# Designing an antibody Fv against ribosomal protein uL29

The target is large ribosomal subunit protein uL29 from Acidovorax sp.

Target sequence: MTKSAELRQKDVAGLEAEIKSLQKAHFGLRMQKATQQLGNTATLKATRRDIARAKTILAEKQAAK

Starting Fv, numbered sequentially along each chain: VH: EVQLVESGGGLVQPGRSLRLSCAASGFTYDDTYTHWARQVPGKGLEWVSGIFSYSIFAEYADSVKGRFAMSRDNAKNSLYLEMNSLRTEDTALYYCAKIYFRETPDTVYYSSVWGQGTTVTVSS VL: DIQMTQSPSSLSASVGDRVTITCRASQSVKGFLSWYQQKPGKAPKLLINSASTLQSGVPPWFSGSGSGTDFTLTISSLQPEDFATYYCQQLSEGSATFGQGTKVEIK

Co-folded model of the target and the binder:
């Protein structure tokens, strides 16, 4: 099952919780970058994409009401 | 430059409610953390609550959880603090503060802007 | 919530003295550690972000250091205008807590 398909199985509350978790992780990575402790920026970019995907699916579910 | 103006403070009895407003004006950045801090005269700063610009969830200090709620009005470029079930220990000068994040390929910068505060007095 | 403990709570020093203020976190701080200066009747002013980066316009005799749980603000040569109260602040997972403050008084 694709990541988008897994996210689409979640209800609104589940997507909001996933987005919150991803945003917390993303802030941590940004602060590691700020203190020059982040050696690999690929995770930062991947986390941004995951947030964008989850927000898009959330917006689709909210518009379907 | 960014300016923050707090309003909505006043004198209220214990158990009552107030709504504080934080209005931002001037050039603003999209990537921010906005928080309320409070200070009893002659005492230290205490964080109350805060929210990232990208989030719909605010975080709260344990002392105010369940009583205070943040909300946002993007059309008015404003944030609110709904304060319910007020107690005498909530008496303080309440500041609104914004932290602005600017990211480059190499690092993340940030800066902080504070308002002048609005006074809340909770007294019988 | 991460608790921040500053030391000392107050100190007296002479112009030209080296002043050191410490801030200790109850658990590891993940990159956001700021130092603020507050003078009576004024809002706090940001001095240092990311533990060690001076804000624009901040005098060069301020410096910050530390990582993890232990952080230090140093005033290498105290000036008359540096009489103030100093706070550390951390921001982690949306919770932004302050140390209790250090009042610096001029002898």
């Amino acid at each position: 099952m694709t990541k988008s398909a897994e996210l689409r199985q979640k209800d609104v509350a589940g997507l909001e919780a996933e987005i919150k978790s991803l945003q917390k992780a993303h802030f941590g990575l940004r602060m590691q970058k700020a203190t020059q402790q982040l050696g690999n920026t690929a995770t930062l970019k991947a986390t941004r994409r995951d947030i964008a995907r989850a927000k898009t699916i959330l917006a689709e579910k909210q518009a379907a009401k | 430059e960014v300016q923050l103006v707090e309003s909505g403070g006043g004198l209220v009895q214990p158990g009552r409610s107030l709504r504080l407003s934080c209005a931002a004006s001037g050039f603003t950045y999209d990537d921010t953390y906005t928080h309320w801090a409070r200070q009893v005269p002659g005492k230290g700063l205490e964080w109350v609550s805060g929210i990232f610009s990208y989030s719909i969830f605010a975080e709260y200090a344990d002392s105010v959880k369940g009583r205070f709620a943040m909300s946002r009005d993007n059309a008015k470029n404003s944030l609110y603090l709904e304060m319910n079930s007020l107690r005498t220990e909530d008496t303080a000068l309440y500041y609104c503060a914004k932290i602005y994040f600017r990211e480059t390929p190499d690092t993340v910068y940030y800066s902080s802007v504070w308002g002048q505060g609005t006074t809340v007095t909770v007294s019988s | 919530d991460i608790q921040m403990t500053q030391s000392p709570s107050s100190l007296s020093a002479s112009v030209g003295d080296r002043v050191t203020i410490t801030c200790r976190a109850s658990q590891s701080v993940k990159g956001f550690l700021s130092w603020y200066q507050q003078k009576p009747g004024k809002a706090p002013k940001l001095l240092i972000n990311s533990a060690s980066t001076l804000q624009s316009g901040v005098p060069p005799w301020f410096s910050g250091s530390g990582s993890g749980t232990d952080f230090t603000l140093t005033i290498s040569s105290l000036q008359p205008e540096d009489f103030a109260t100093y706070y550390c602040q951390q921001l982690s997972e949306g919770s932004a807590t302050f140390g209790q403050g250090t009042k610096v008084e001029i002898k």

All structures and binding outcomes here are computed predictions, not measurements.

## The light-chain CDR3 loop

Problem: In trial 1, what does light-chain E93F do to the starting design?

Solution: It is expected to help, and is carried forward. Glu93 has no stable contact, whereas Phe93 lies against target Lys20, Gln23, Lys24 and Phe27. A broad ring plausibly suits this patch, covering both an aromatic neighbour and the carbon stems of long polar side chains. Light-chain Phe32 also gains target Phe27 and Ala34, while heavy-chain Phe101 loses target Phe27 and Met31.

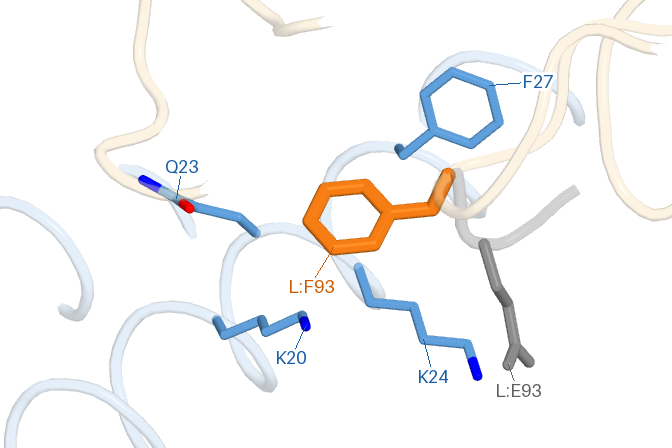
Light-chain E93F with target Lys20, Gln23, Lys24 and Phe27, showing the old side chain in gray, the new in orange and target residues in blue. Here and below, any dashes link polar atoms that lie close in one sampled model; the text goes by what most predictions agree on, which may be fewer bonds.

Problem: Trial 2 adds light-chain G94D next door. How does it compare?

Solution: The variant is expected to be a stronger binder and becomes the best design so far. Gly94 makes no lasting contact, but Asp94 forms a salt bridge with target Lys24. The likely benefit is a negative charge meeting a lysine that light-chain Phe93 already touches.

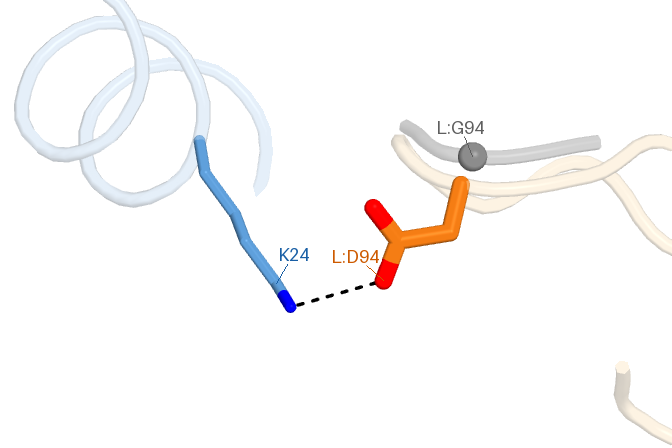
Light-chain G94D with target Lys24.

## The CDR3 loops and heavy-chain CDR2

Problem: What follows when trial 3 combines heavy-chain F101Y, T104V and P105T in CDR3?

Solution: Together they are expected to hurt greatly, and are dropped. Tyr101 still rests on target Arg30, but position 104 loses its backbone hydrogen bond to target Lys33, and position 105 its faint touch there. Heavy-chain Val108 also leaves target Lys33, and light-chain Leu91 leaves target Phe27, although heavy-chain Ser55 gains a hydrogen bond to target Gln23. The loop may sit differently, but this trial cannot single out one replacement.

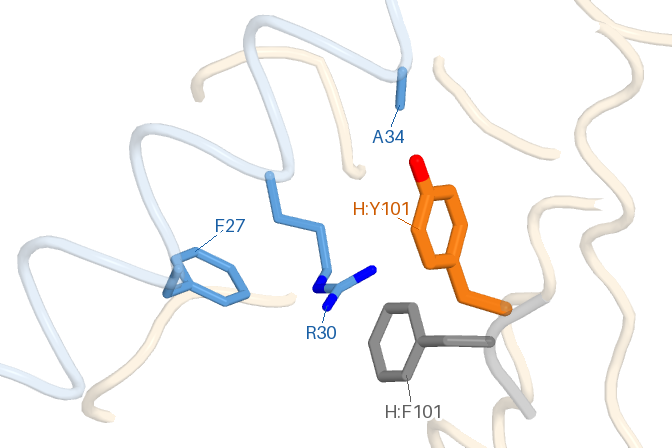
Heavy-chain F101Y with target Phe27, Arg30 and Ala34.

Problem: Trial 4 makes light-chain F93V. What is the effect?

Solution: A much weaker binder is expected, so Phe93 stays. Valine keeps target Lys24 and Phe27 but no longer reaches Lys20 or Gln23. Heavy-chain Ser55 again bonds to target Gln23, without making up the loss. Both side chains are hydrophobic, so the ring's size and shape seem to matter.

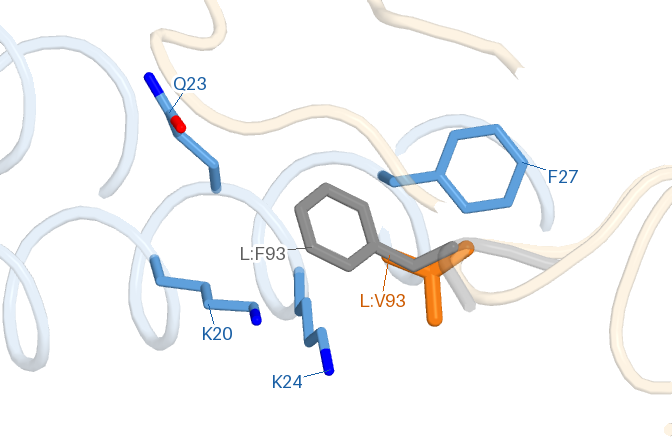
Light-chain F93V with target Lys20, Gln23, Lys24 and Phe27.

Problem: How does heavy-chain I56N, in CDR2, fare in trial 5?

Solution: Expected binding is about the same, and the replacement is not kept. Ile56 leans on target Glu16, while the more polar Asn56 has no persistent contact. That packing apparently contributes little.

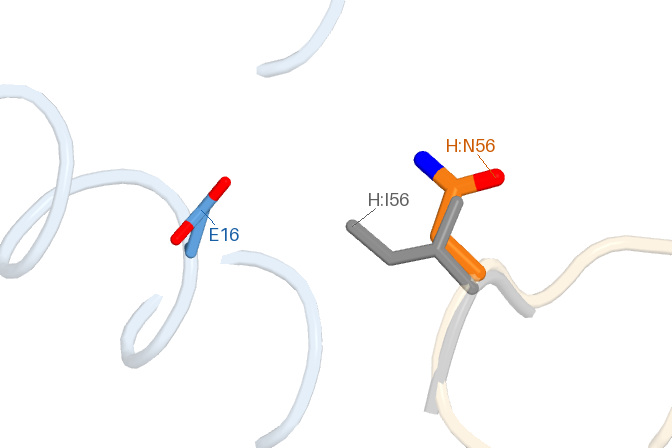
Heavy-chain I56N with target Glu16.

## Heavy-chain CDR3 and light-chain CDR1

Problem: Trial 6 joins heavy-chain E103D with light-chain K30I and G31M. What results?

Solution: The set is expected to help, and all three enter the best design so far. Heavy-chain Asp103 keeps the glutamate's salt bridges to target Arg30 and Lys33, though not its packing on Lys33. Light-chain Lys30 only grazes target Met31, whereas Ile30 nestles against target Phe27, Gly28 and Met31. Light-chain position 31 trades a faint touch on target Thr35 for one on target Met31. Isoleucine on a nonpolar patch is an appealing explanation, but its share is not isolated.

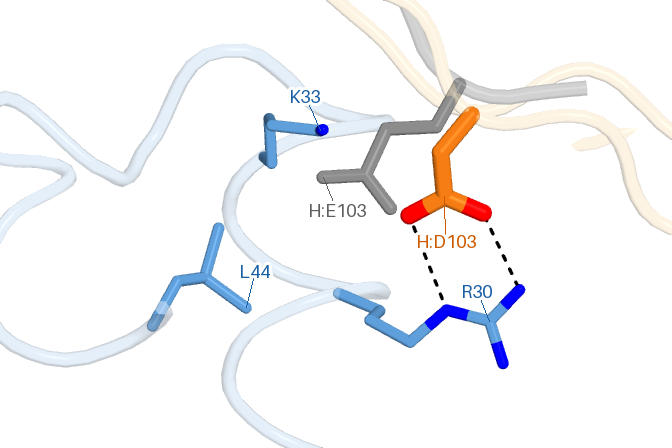
Heavy-chain E103D with target Arg30, Lys33 and Leu44.

Problem: What does heavy-chain F101Y do alone, in trial 7?

Solution: It is expected to hurt severely, and Phe101 remains. Either ring packs against target Arg30, but with tyrosine present, heavy-chain Val108 loses its own contact with that arginine. The added hydroxyl may be crowded or poorly accommodated, though the contacts hardly explain so large an effect. This replacement may also have contributed to the outcome of trial 3.

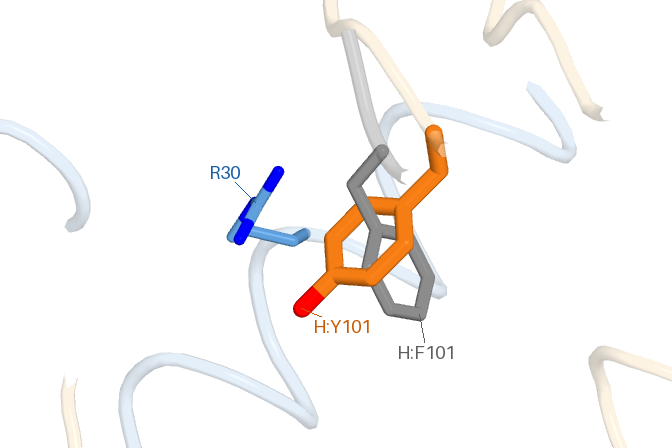
Heavy-chain F101Y with target Arg30.

Problem: Trial 8 tries heavy-chain S111T, later in CDR3. Does binding change?

Solution: No real change is expected, so Ser111 stays. Neither residue holds a contact with the target, and the extra methyl group appears to be tolerated.

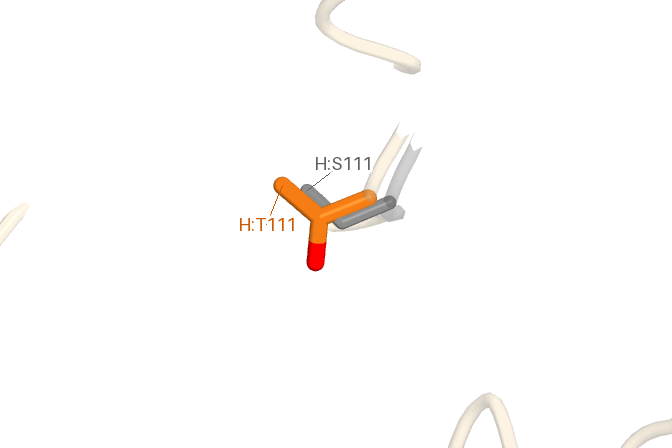
Heavy-chain S111T, with no target residue close enough to draw.

## The CDR2 and CDR3 loops of both chains

Problem: In trial 9, how do the CDR2 replacements heavy-chain F52L and Y54L and light-chain S50N fare together?

Solution: This variant is expected to be a far weaker binder and is set aside. Heavy-chain Leu52 loses the ring's contact with target Phe27. Heavy-chain Leu54 keeps the backbone hydrogen bond to target Gln23 and adds one to Lys55, but stops packing on Gln23, to which heavy-chain Ser55 now bonds. Light-chain Asn50 brushes only target Ala34, where serine also brushes Thr35. Losing two aromatic surfaces could be costly, though the three effects are not separated.

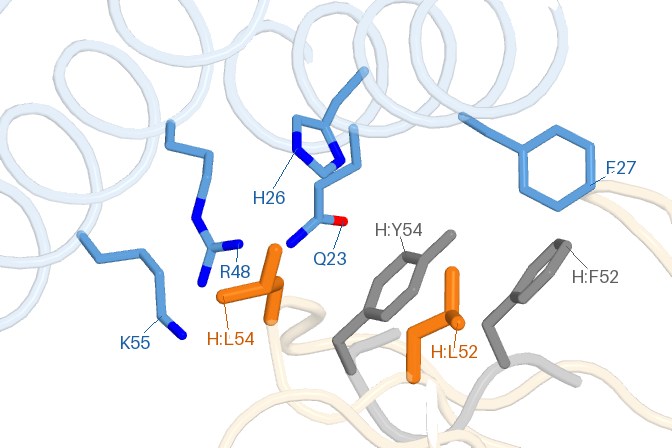
Heavy-chain Y54L and F52L with target Gln23, His26, Phe27, Arg48 and Lys55.

Problem: Trial 10 brings together heavy-chain P105N and D106P and light-chain L91E. What happens?

Solution: The combination is expected to hurt badly and is discarded. Beforehand, heavy-chain Pro105 and Asp106 just skim target Lys33, and light-chain Leu91 packs against target Phe27. The variant cannot be placed reliably, so its contacts are unknown. Moving a proline could reshape the loop, and glutamate could be a poor partner for a nonpolar ring, but both explanations are conjecture.

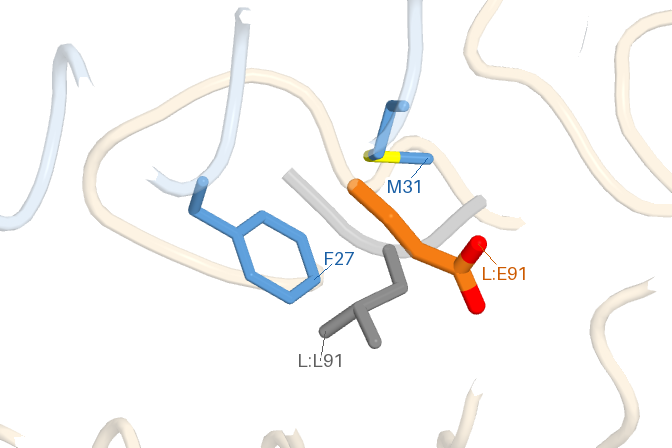
Light-chain L91E with target Phe27 and Met31.

Problem: What comes of heavy-chain T104Q with light-chain I30L and F93I in trial 11?

Solution: A much weaker binder is expected, and none is adopted. Heavy-chain Gln104 preserves the backbone hydrogen bond to target Lys33. Light-chain Leu30 keeps target Met31 but loses Phe27 and Gly28, and light-chain Ile93 loses target Lys20. The light-chain Asp94 salt bridge and the heavy-chain Tyr54 backbone bond also vanish, while heavy-chain Ser55 and Ile56 gain packing on target Gln23 and Ile19, respectively. Poorer light-chain fit would agree with trial 4, but no one replacement can be blamed.

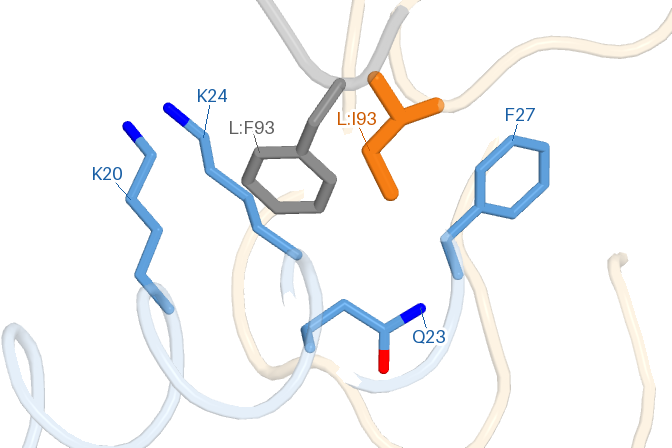
Light-chain F93I with target Lys20, Gln23, Lys24 and Phe27.

Problem: Trial 12 makes heavy-chain F101Q. How does it do?

Solution: Glutamine is expected to hurt greatly, so Phe101 is retained. The ring lies against target Arg30, whereas the variant has no dependable pose from which to read contacts. Taken with tyrosine's result, this suggests the site prefers a ring without a polar group.

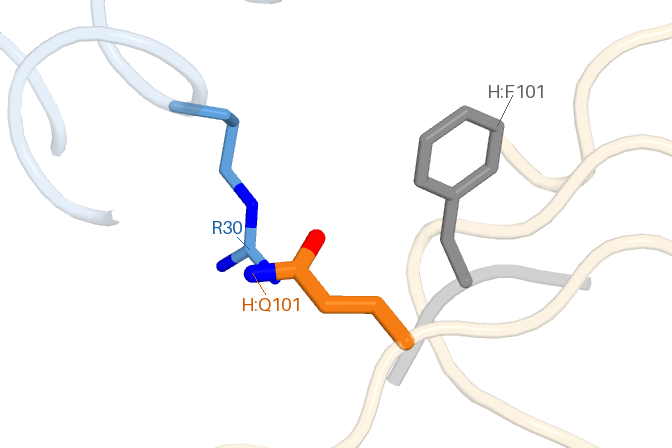
Heavy-chain F101Q with target Arg30.

Problem: What is the effect of light-chain T53S, in CDR2, in trial 13?

Solution: It is expected to make little difference, and Thr53 stays. Neither small hydroxyl-bearing side chain engages the target consistently, so removing a methyl group probably leaves the interface undisturbed.

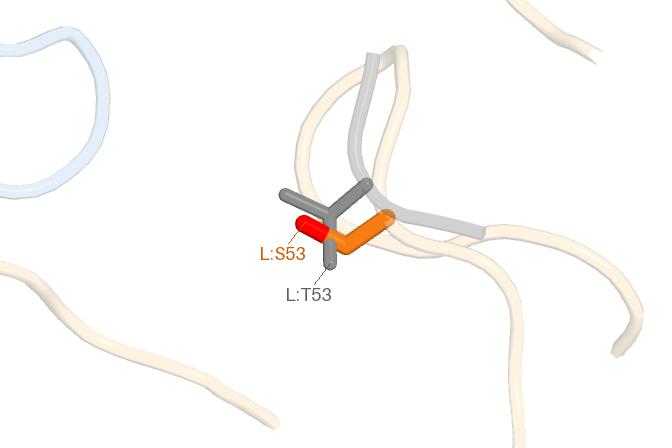
Light-chain T53S, with no target residue near enough to draw.

## Heavy-chain CDR3 and CDR2 with the light chain

Problem: Trial 14 enlarges a CDR3 residue with heavy-chain V108I. What follows?

Solution: The variant is expected to be a weaker binder and is not kept. Val108 touches target Arg30 and Ala34, but Ile108 holds only Arg30, and light-chain Phe32 loses target Phe27. One extra carbon may be enough to disturb a close fit.

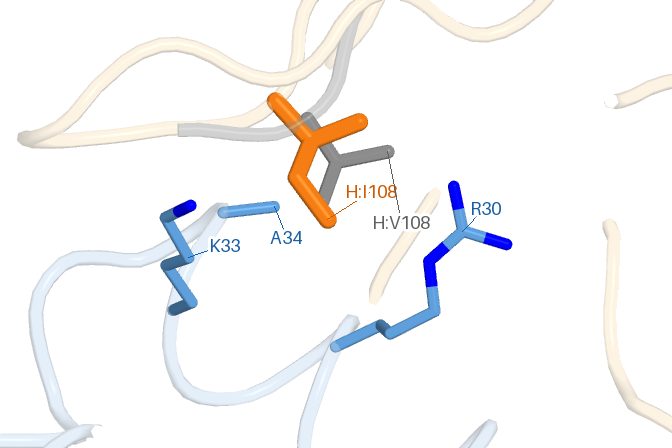
Heavy-chain V108I with target Arg30, Lys33 and Ala34.

Problem: How does heavy-chain Y54L fare by itself in trial 15?

Solution: It is expected to hurt substantially, so Tyr54 remains. Leu54 keeps the backbone hydrogen bond to target Gln23 and adds one to Lys55, but packs on target His26 and Arg48 instead of Gln23. Heavy-chain Asp31, Ser53 and Ser55 gain polar contacts with target Arg48, Lys55 and Gln23, respectively, while light-chain Asp94 loses its salt bridge to target Lys24. The binder appears to shift, suggesting that tyrosine helps hold the favored pose. New contacts need not mean stronger predicted binding.

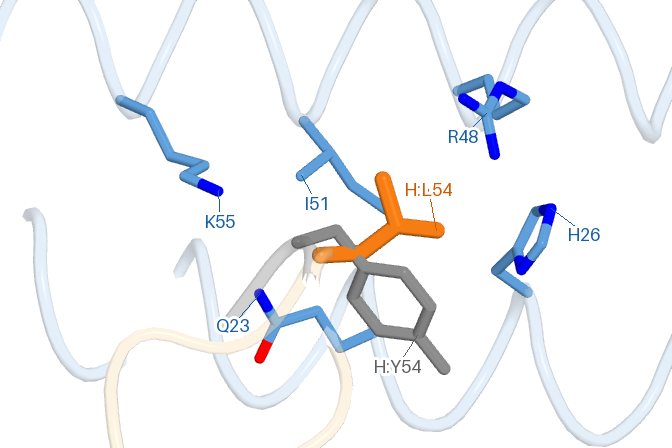
Heavy-chain Y54L with target Gln23, His26, Arg48, Ile51 and Lys55, the old binder laid onto the new pose.

Problem: Trial 16 combines heavy-chain F57Y and T104N with light-chain S92Q. What is the outcome?

Solution: A far weaker binder is expected, and the set is dropped. Before the change, heavy-chain Phe57 covers target Glu16 and Lys20, heavy-chain Thr104 has its backbone bond to target Lys33, and light-chain Ser92 lightly touches target Phe27. The variant's placement is too uncertain for contacts to explain the loss.

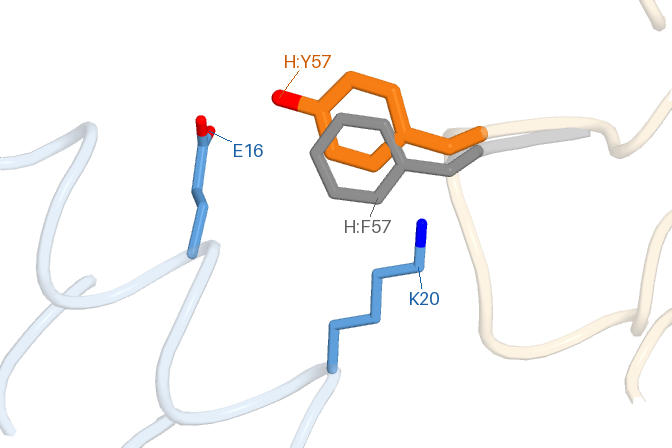
Heavy-chain F57Y with target Glu16 and Lys20, the variant laid onto the earlier design's pose.

## The whole interface

The overall best design comes from trial 6 and carries light-chain K30I, G31M, E93F and G94D with heavy-chain E103D. It is expected to be a much stronger binder than the start, with moderate confidence in its modelled interface.

Final sequence: VH: EVQLVESGGGLVQPGRSLRLSCAASGFTYDDTYTHWARQVPGKGLEWVSGIFSYSIFAEYADSVKGRFAMSRDNAKNSLYLEMNSLRTEDTALYYCAKIYFRDTPDTVYYSSVWGQGTTVTVSS VL: DIQMTQSPSSLSASVGDRVTITCRASQSVIMFLSWYQQKPGKAPKLLINSASTLQSGVPPWFSGSGSGTDFTLTISSLQPEDFATYYCQQLSFDSATFGQGTKVEIK

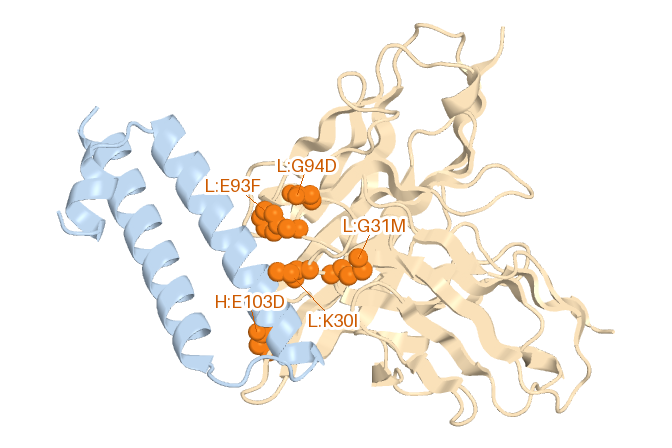
The final complex, with the target pale blue, the binder pale orange and side chains that differ from the start as orange spheres.

The predictions favor nonpolar cover around target Phe27 and Met31, supplied by light-chain Ile30, Phe32 and Leu91 and heavy-chain Phe52, although none of these is tested alone. Single replacements support three rings: light-chain Phe93 across target Lys20, Gln23, Lys24 and Phe27, heavy-chain Tyr54 on target Gln23, and heavy-chain Phe101 on target Arg30. Beside target Ala34, heavy-chain position 108 prefers valine to the larger isoleucine.

The favored design also meets the target's positive charges with acids. Light-chain Asp94 pairs with target Lys24, heavy-chain Glu59 with target Lys20, heavy-chain Asp31 with target Arg30, and heavy-chain Asp103 with target Arg30 and Lys33. Of these, only Asp94 has an isolated predicted benefit.

The predictions argue against smaller aliphatic side chains at light-chain 93 or heavy-chain 54, polar groups at heavy-chain 101, and added bulk at heavy-chain 108. The replacements tried at heavy-chain 56 and 111 and light-chain 53 are expected to matter little.